The binder covers a surface of a bacterial DUF4143 domain-containing protein where several strands, rich in hydrophobic side chains, meet a short helix and the loop that follows it. All structures and outcomes described here come from computation, so they are plausible predictions that have not been checked by measurement.

Target sequence: MVNFILENAEGKVVGIEVKASSTVTGRDFKGLHALSEAIGKRFHRGIVLYTGTENIPFGKYLHALPVSYLWTYGTKKQNRK

Starting nanobody sequence: EVQLVESGGGLVQPGGSLRLSCVGSGRIDYIISYGWYRQAPGQEPEFLARIVLDGNTKYADSVKGRFTISRDLAKSTVYLQMDYLKPEDTAVYYCNAVEILPLRAAWGQGTQVTVSS

Numbering runs sequentially along each chain, with no antibody scheme. At the start, CDR1 and CDR2 lie across the target's first strands and its helix residues Leu70 and Trp71. CDR3 reaches from the strands to the target's Tyr73, and the framework meets the loop beyond. Each candidate is made from, and compared with, the best design so far, the baseline.

## Candidate 1: Val98Ile

Val98 in CDR3 rests against the target's Tyr73. Val98Ile is predicted to make the nanobody bind better, and it enters the baseline. Isoleucine keeps that contact and also reaches the target's Thr72 and Thr75, so its extra carbon probably fills spare room where the helix ends.

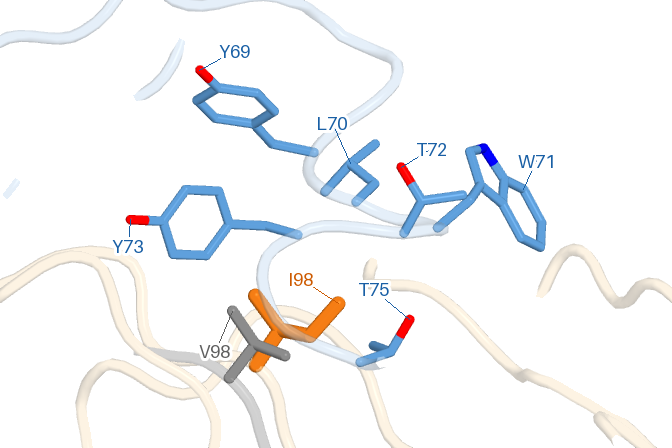
Val98Ile near target Thr72, Tyr73 and Thr75, with the old side chain gray, the new one orange and target residues blue. Dashes in these pictures mark polar contacts in a single prediction; some don't hold up in repeat predictions, and the text doesn't count them.

## Candidate 2: Asn96Tyr

Asn96, at the base of CDR3, only grazes the target's Thr75. For the Asn96Tyr variant, predicted affinity declines sharply, and the change is dropped. No reliable binding arrangement emerges, so we can only suspect that the ring is too large for this spot.

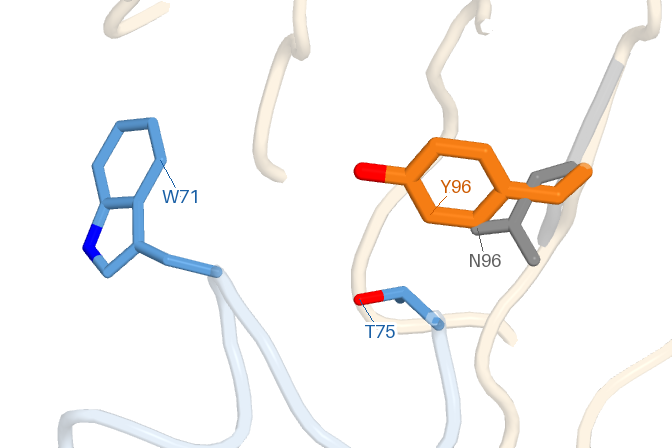
Asn96Tyr, superimposed on the baseline pose, with target Trp71 and Thr75.

## Candidate 3: Tyr30Arg, Leu101Thr, Arg104Phe

Tyr30 in CDR1 lies on the target's Leu6, Glu7, Asn8 and Val14, hydrogen bonding to Asn8 and the Lys12 backbone. In CDR3, Leu101 meets target His44 and Arg45, while Arg104 brushes target Tyr73. Following these changes, the modelled complex is far less stable, and the baseline stands. The binder cannot be placed with confidence. Losing the tyrosine's interactions is a plausible cause, but the three effects cannot be separated.

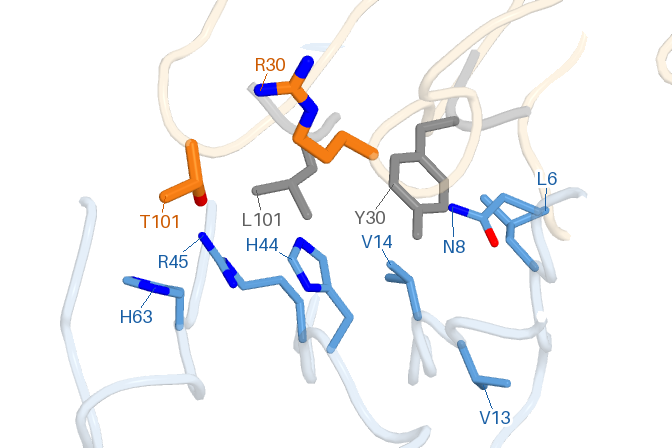
Tyr30Arg and Leu101Thr with target Leu6, Asn8, Val14, His44 and Arg45.

## Candidate 4: Val52Ile

Val52 in CDR2 sits against Leu70 and Trp71 of the target's helix. Carrying Val52Ile, the binder is improved in predicted binding and becomes the baseline. The partners stay the same, which suggests that the larger side chain simply fits this hydrophobic pair more snugly.

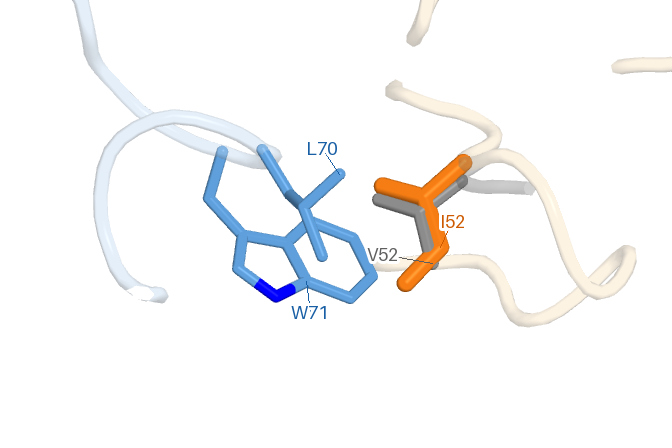
Val52Ile beside target Leu70 and Trp71.

## Candidate 5: Ile32Tyr

Ile32 in CDR1 also touches the target's Leu70. Ile32Tyr is expected to make the nanobody bind much worse and is not kept. There is no dependable pose to inspect, but a long ring with a polar tip may be hard to accommodate beside that leucine.

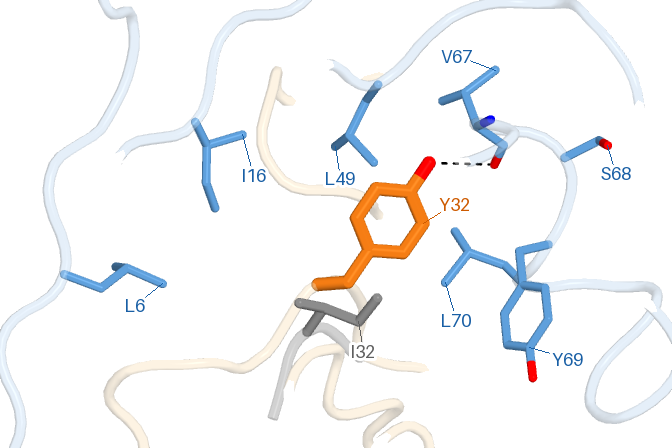
Ile32Tyr among target Leu6, Ile16, Leu49, Tyr69 and Leu70.

## Candidate 6: Tyr30Arg, Leu101Ser

The binder's Tyr30 is hydrogen bonded to target Asn8 and the Lys12 backbone, and its Leu101 leans on target His44 and Arg45. For this variant, computed affinity falls steeply, leaving the baseline in place. The model finds no convincing complex. Both changes put more polar groups where side chains were packing, and either could be responsible.

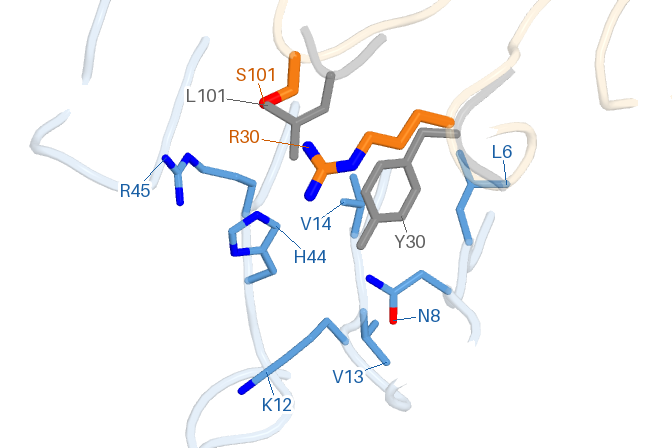
Tyr30Arg and Leu101Ser, overlaid on the baseline pose, with target Asn8, Lys12, Val14, His44 and Arg45.

## Candidate 7: Asp29Ala, Lys58Arg, Leu101Phe

Asp29 in CDR1 touches target Glu7 and Asn8, Lys58 in CDR2 touches target Trp71, and Leu101 meets target His44 and Arg45. Following these changes, the complex is predicted to be more stable, and all three are carried forward.

Ala29 retains only the Asn8 contact, Arg58 and Phe101 keep their predecessors' partners, and the binder's Ile100 gains target Ile16 and Ile47. Removing an acid beside a glutamate may relieve repulsion, while arginine and phenylalanine offer flat faces for stacking. No single change can be given the credit.

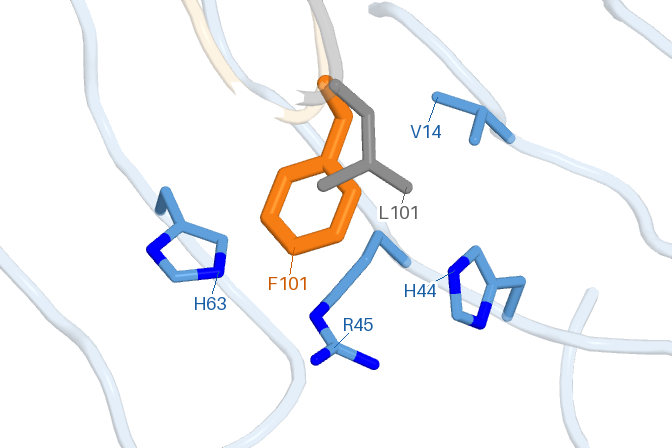
Leu101Phe with target Val14, His44, Arg45 and His63.

## Candidate 8: Arg104Tyr

Arg104 in CDR3 makes only glancing contact with target Tyr73. Carrying Arg104Tyr, the binder is impaired in modelled binding, so arginine stays. The tyrosine engages Tyr73 no more closely. Contacts shift both ways elsewhere, including the loss of one between the binder's Phe101 and target His44, but nothing local explains the result.

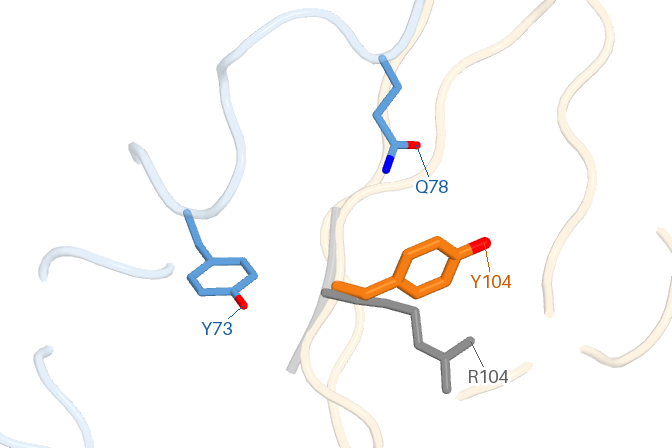
Arg104Tyr near target Tyr73 and Gln78.

## Candidate 9: Tyr30Arg, Asp54Asn, Ile98Ser

Tyr30 occupies its site around target Asn8, Asp54 in CDR2 touches target Phe4, and Ile98 contacts target Thr72 and Tyr73. Together the changes make predicted binding far worse, and none is kept. No trustworthy pose remains, perhaps because packing is disrupted in CDR1 and CDR3 at once. The part played by Asp54Asn is unknown.

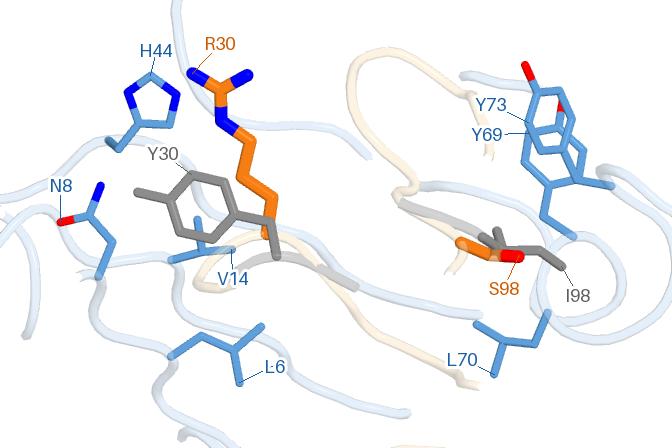
Tyr30Arg and Ile98Ser with target Leu6, Asn8, Val14, Tyr69 and Tyr73.

## Candidate 10: Ile98Met

The binder's Ile98 sits at the end of the target's helix, against Thr72 and Tyr73. For the Ile98Met variant, expected affinity declines greatly, and the baseline is retained. Methionine keeps target Tyr73 but trades Thr72 for Tyr69. Hydrophobicity alone seems insufficient here, and a flexible, unbranched chain probably fits less well than isoleucine.

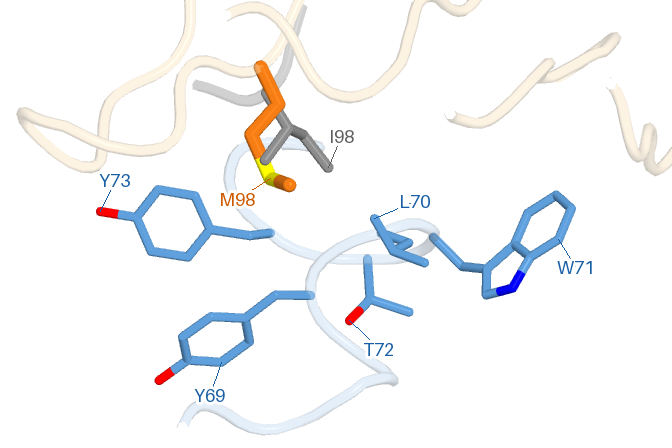
Ile98Met with target Tyr69, Thr72 and Tyr73.

## Candidate 11: Ile32Val, Leu53Ile

Ile32 contacts target Leu70, and Leu53 in CDR2 contacts target Phe4. Following both changes, the computed complex is more stable, giving a new baseline. Val32 still reaches Leu70, Ile53 adds target Leu6, and the binder's framework Tyr37 gains a hydrogen bond to target Thr75. These small adjustments of shape may let the two loops settle better on the hydrophobic surface.

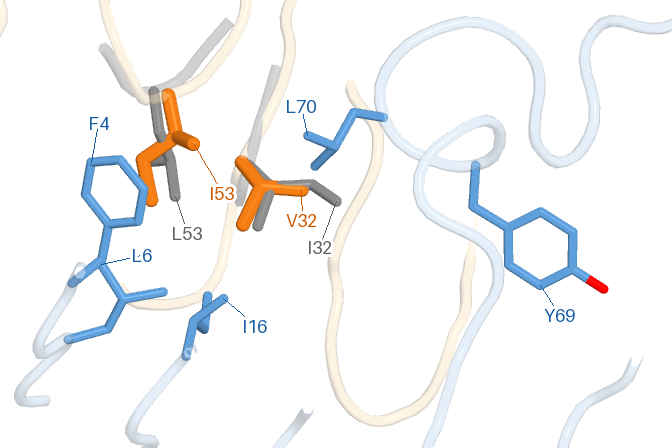
Leu53Ile and Ile32Val with target Phe4, Leu6, Ile16 and Leu70.

## Candidate 12: Tyr30Gly, Arg50Lys, Thr57Val

Tyr30 nestles among target Leu6, Asn8, Val14 and His44. In CDR2, Arg50 lies against target Trp71 and hydrogen bonds to its backbone, while Thr57 hardly reaches it. Carrying these changes, the binder is severely impaired in predicted binding, and they are discarded.

Gly30 merely skims target Leu6, Lys50 keeps the packing but loses the hydrogen bond, and Val57 remains peripheral. The losses at binder positions 30 and 50 are the likely causes, in unknown proportion.

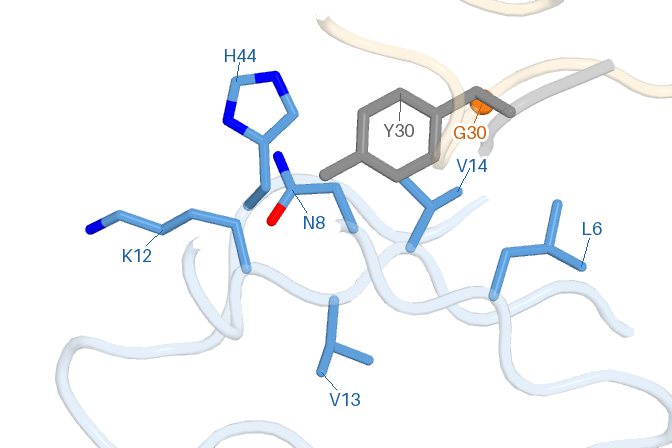
Tyr30Gly with target Leu6, Asn8, Lys12, Val14 and His44.

## Candidate 13: Phe101Tyr

Phe101 in CDR3 now rests on target His44, Arg45 and His63. With Phe101Tyr, the nanobody is predicted to bind about as well as before, so the baseline keeps phenylalanine. Tyrosine forms a hydrogen bond to Arg45 and holds His63 but gives up His44, an exchange that may roughly cancel out.

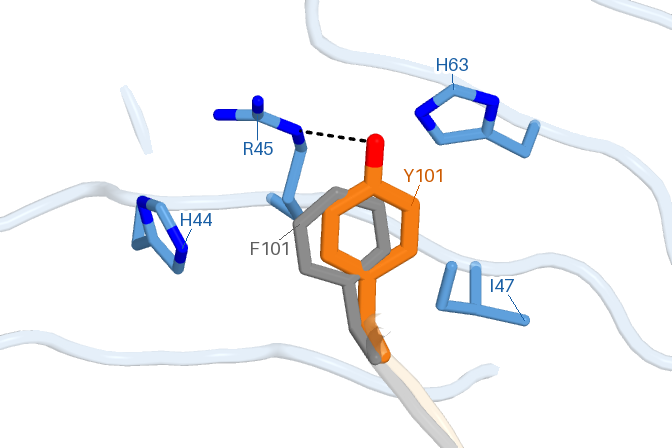
Phe101Tyr beside target His44, Arg45, Ile47 and His63.

## Candidate 14: Val32Ile

Val32 touches target Leu70, and this change restores the starting residue. For the Val32Ile variant, modelled affinity declines, so valine stays. Isoleucine has the same partner, and the contacts do not explain the difference. The comparison does isolate a benefit of valine when the binder has Ile53, and together with Ile32Tyr it suggests that space is limited.

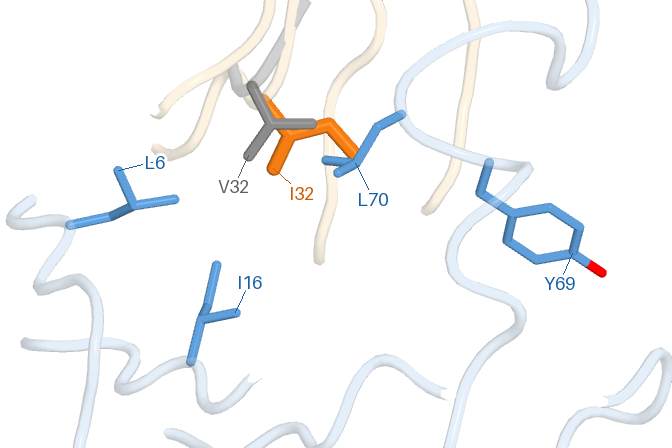
Val32Ile with target Leu6, Ile16, Tyr69 and Leu70.

## Candidate 15: Asn96His, Leu103Glu

In CDR3, Asn96 lightly brushes target Thr75, while Leu103 lies among target Leu65, Tyr69 and Tyr73. Following the two changes, the predicted complex is less stable, and neither is adopted.

His96 touches Thr75 and hydrogen bonds to the target's Gly74 backbone. Glu103 keeps leucine's partners and bonds to target Asn55 and, through its backbone, Tyr73. The binder's Tyr37, however, loses its bond to Thr75. Placing a charge in hydrophobic surroundings may cost more than the new bonds return, although histidine could also contribute.

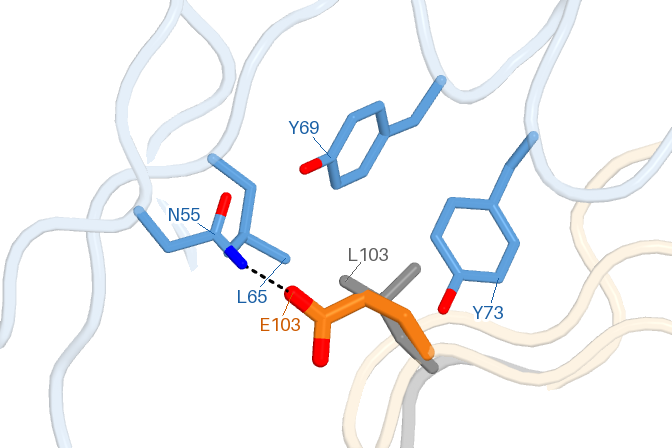
Leu103Glu with target Asn55, Leu65, Tyr69 and Tyr73.

## Candidate 16: Ala105Thr

Ala105 in CDR3 lies against Gly74 in the target's loop. Carrying Ala105Thr, the binder is essentially unchanged in computed binding, and alanine is retained. Threonine keeps the contact and adds a hydrogen bond to the target's Tyr73 backbone, which perhaps only replaces a bond to water.

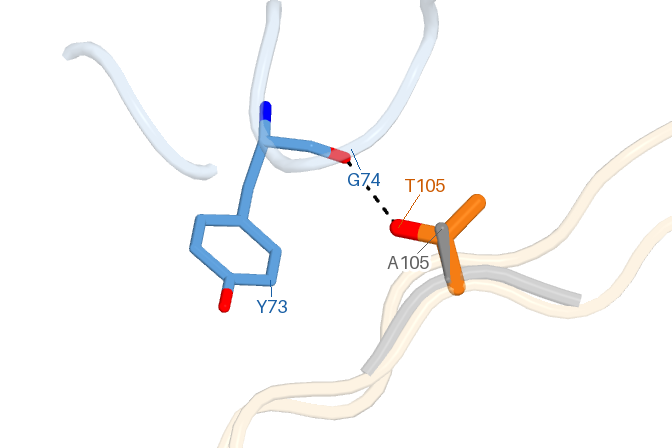
Ala105Thr beside target Tyr73 and Gly74.

## Candidate 17: Ile98Thr

In this baseline, Ile98 leans on target Tyr73. Ile98Thr is predicted to make binding much worse and is set aside. Threonine still touches Tyr73, but the binder's Tyr37 and Arg50 lose their hydrogen bonds to the target. Since threonine is also branched, the site appears to need nonpolar bulk as well as shape.

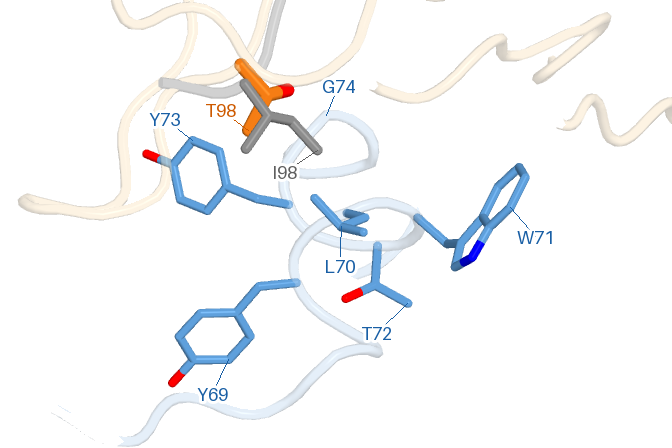
Ile98Thr with the target stretch from Tyr69 to Gly74.

## Candidate 18: Tyr30Arg, Ile52Thr

Tyr30 bonds to target Asn8 and the Lys12 backbone, and Ile52 covers target Leu70 and Trp71. For this variant, predicted affinity drops heavily, and the baseline holds. The binder's position is too uncertain to read contacts from. Losing the aromatic ring and putting a hydroxyl against the hydrophobic helix could each be costly.

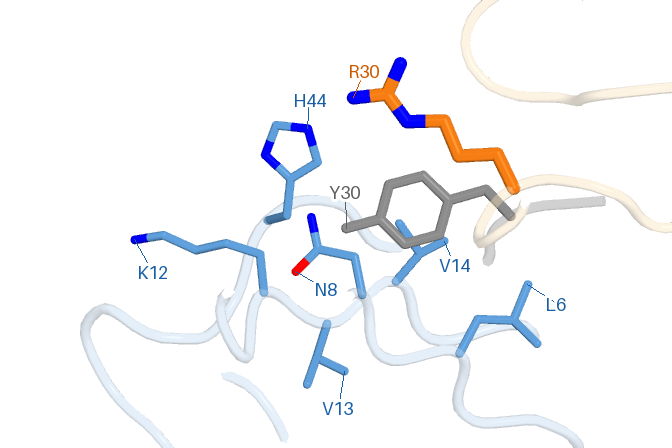
Tyr30Arg, superimposed on the baseline pose, with target Leu6, Asn8, Lys12, Val14 and His44.

## The resulting design

The best design is candidate 11, which carries Asp29Ala, Ile32Val, Val52Ile, Leu53Ile, Lys58Arg, Val98Ile and Leu101Phe. It is predicted to bind far better than the starting nanobody, and its interface is modelled with confidence.

Final sequence: EVQLVESGGGLVQPGGSLRLSCVGSGRIAYIVSYGWYRQAPGQEPEFLARIIIDGNTRYADSVKGRFTISRDLAKSTVYLQMDYLKPEDTAVYYCNAIEIFPLRAAWGQGTQVTVSS

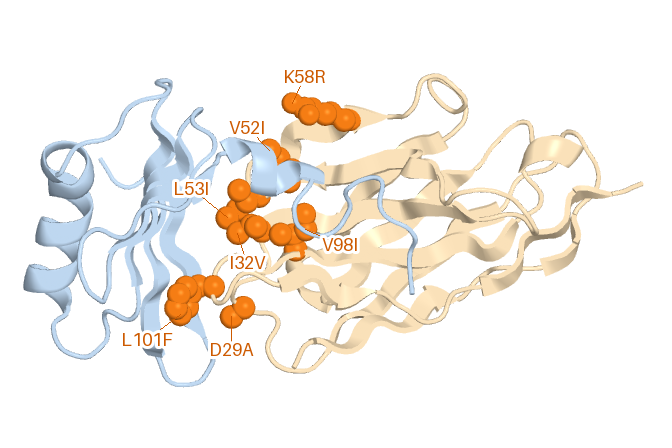
The whole final complex, with the target pale blue, the binder pale orange and side chains that differ from the start as orange spheres.

## What this target wants

The predictions favor closely fitted, branched hydrophobic side chains around the target's helix. On the binder, that means valine at 32 against Leu70, isoleucine at 52 against Leu70 and Trp71, and isoleucine at 98 against Tyr73, each supported by a single change. The binder's Ile53, Ile100 and Leu103 extend this packing onto the strands, while its Ser33, Tyr37 and Arg50 supply hydrogen bonds. At binder position 101, phenylalanine and tyrosine serve about equally.

The binder's Tyr30 looks worth keeping for its combination of ring packing and hydrogen bonds. Every candidate lacking it is predicted to bind far worse, although it is never changed alone.

The predictions argue against tyrosine at binder positions 32, 96 and 104, against methionine or small polar residues at 98 and, less certainly, against an acid at 103. Candidates with new hydrogen bonds at 101, 103 or 105 show no predicted gain, so on this surface a better nonpolar fit seems the more promising route.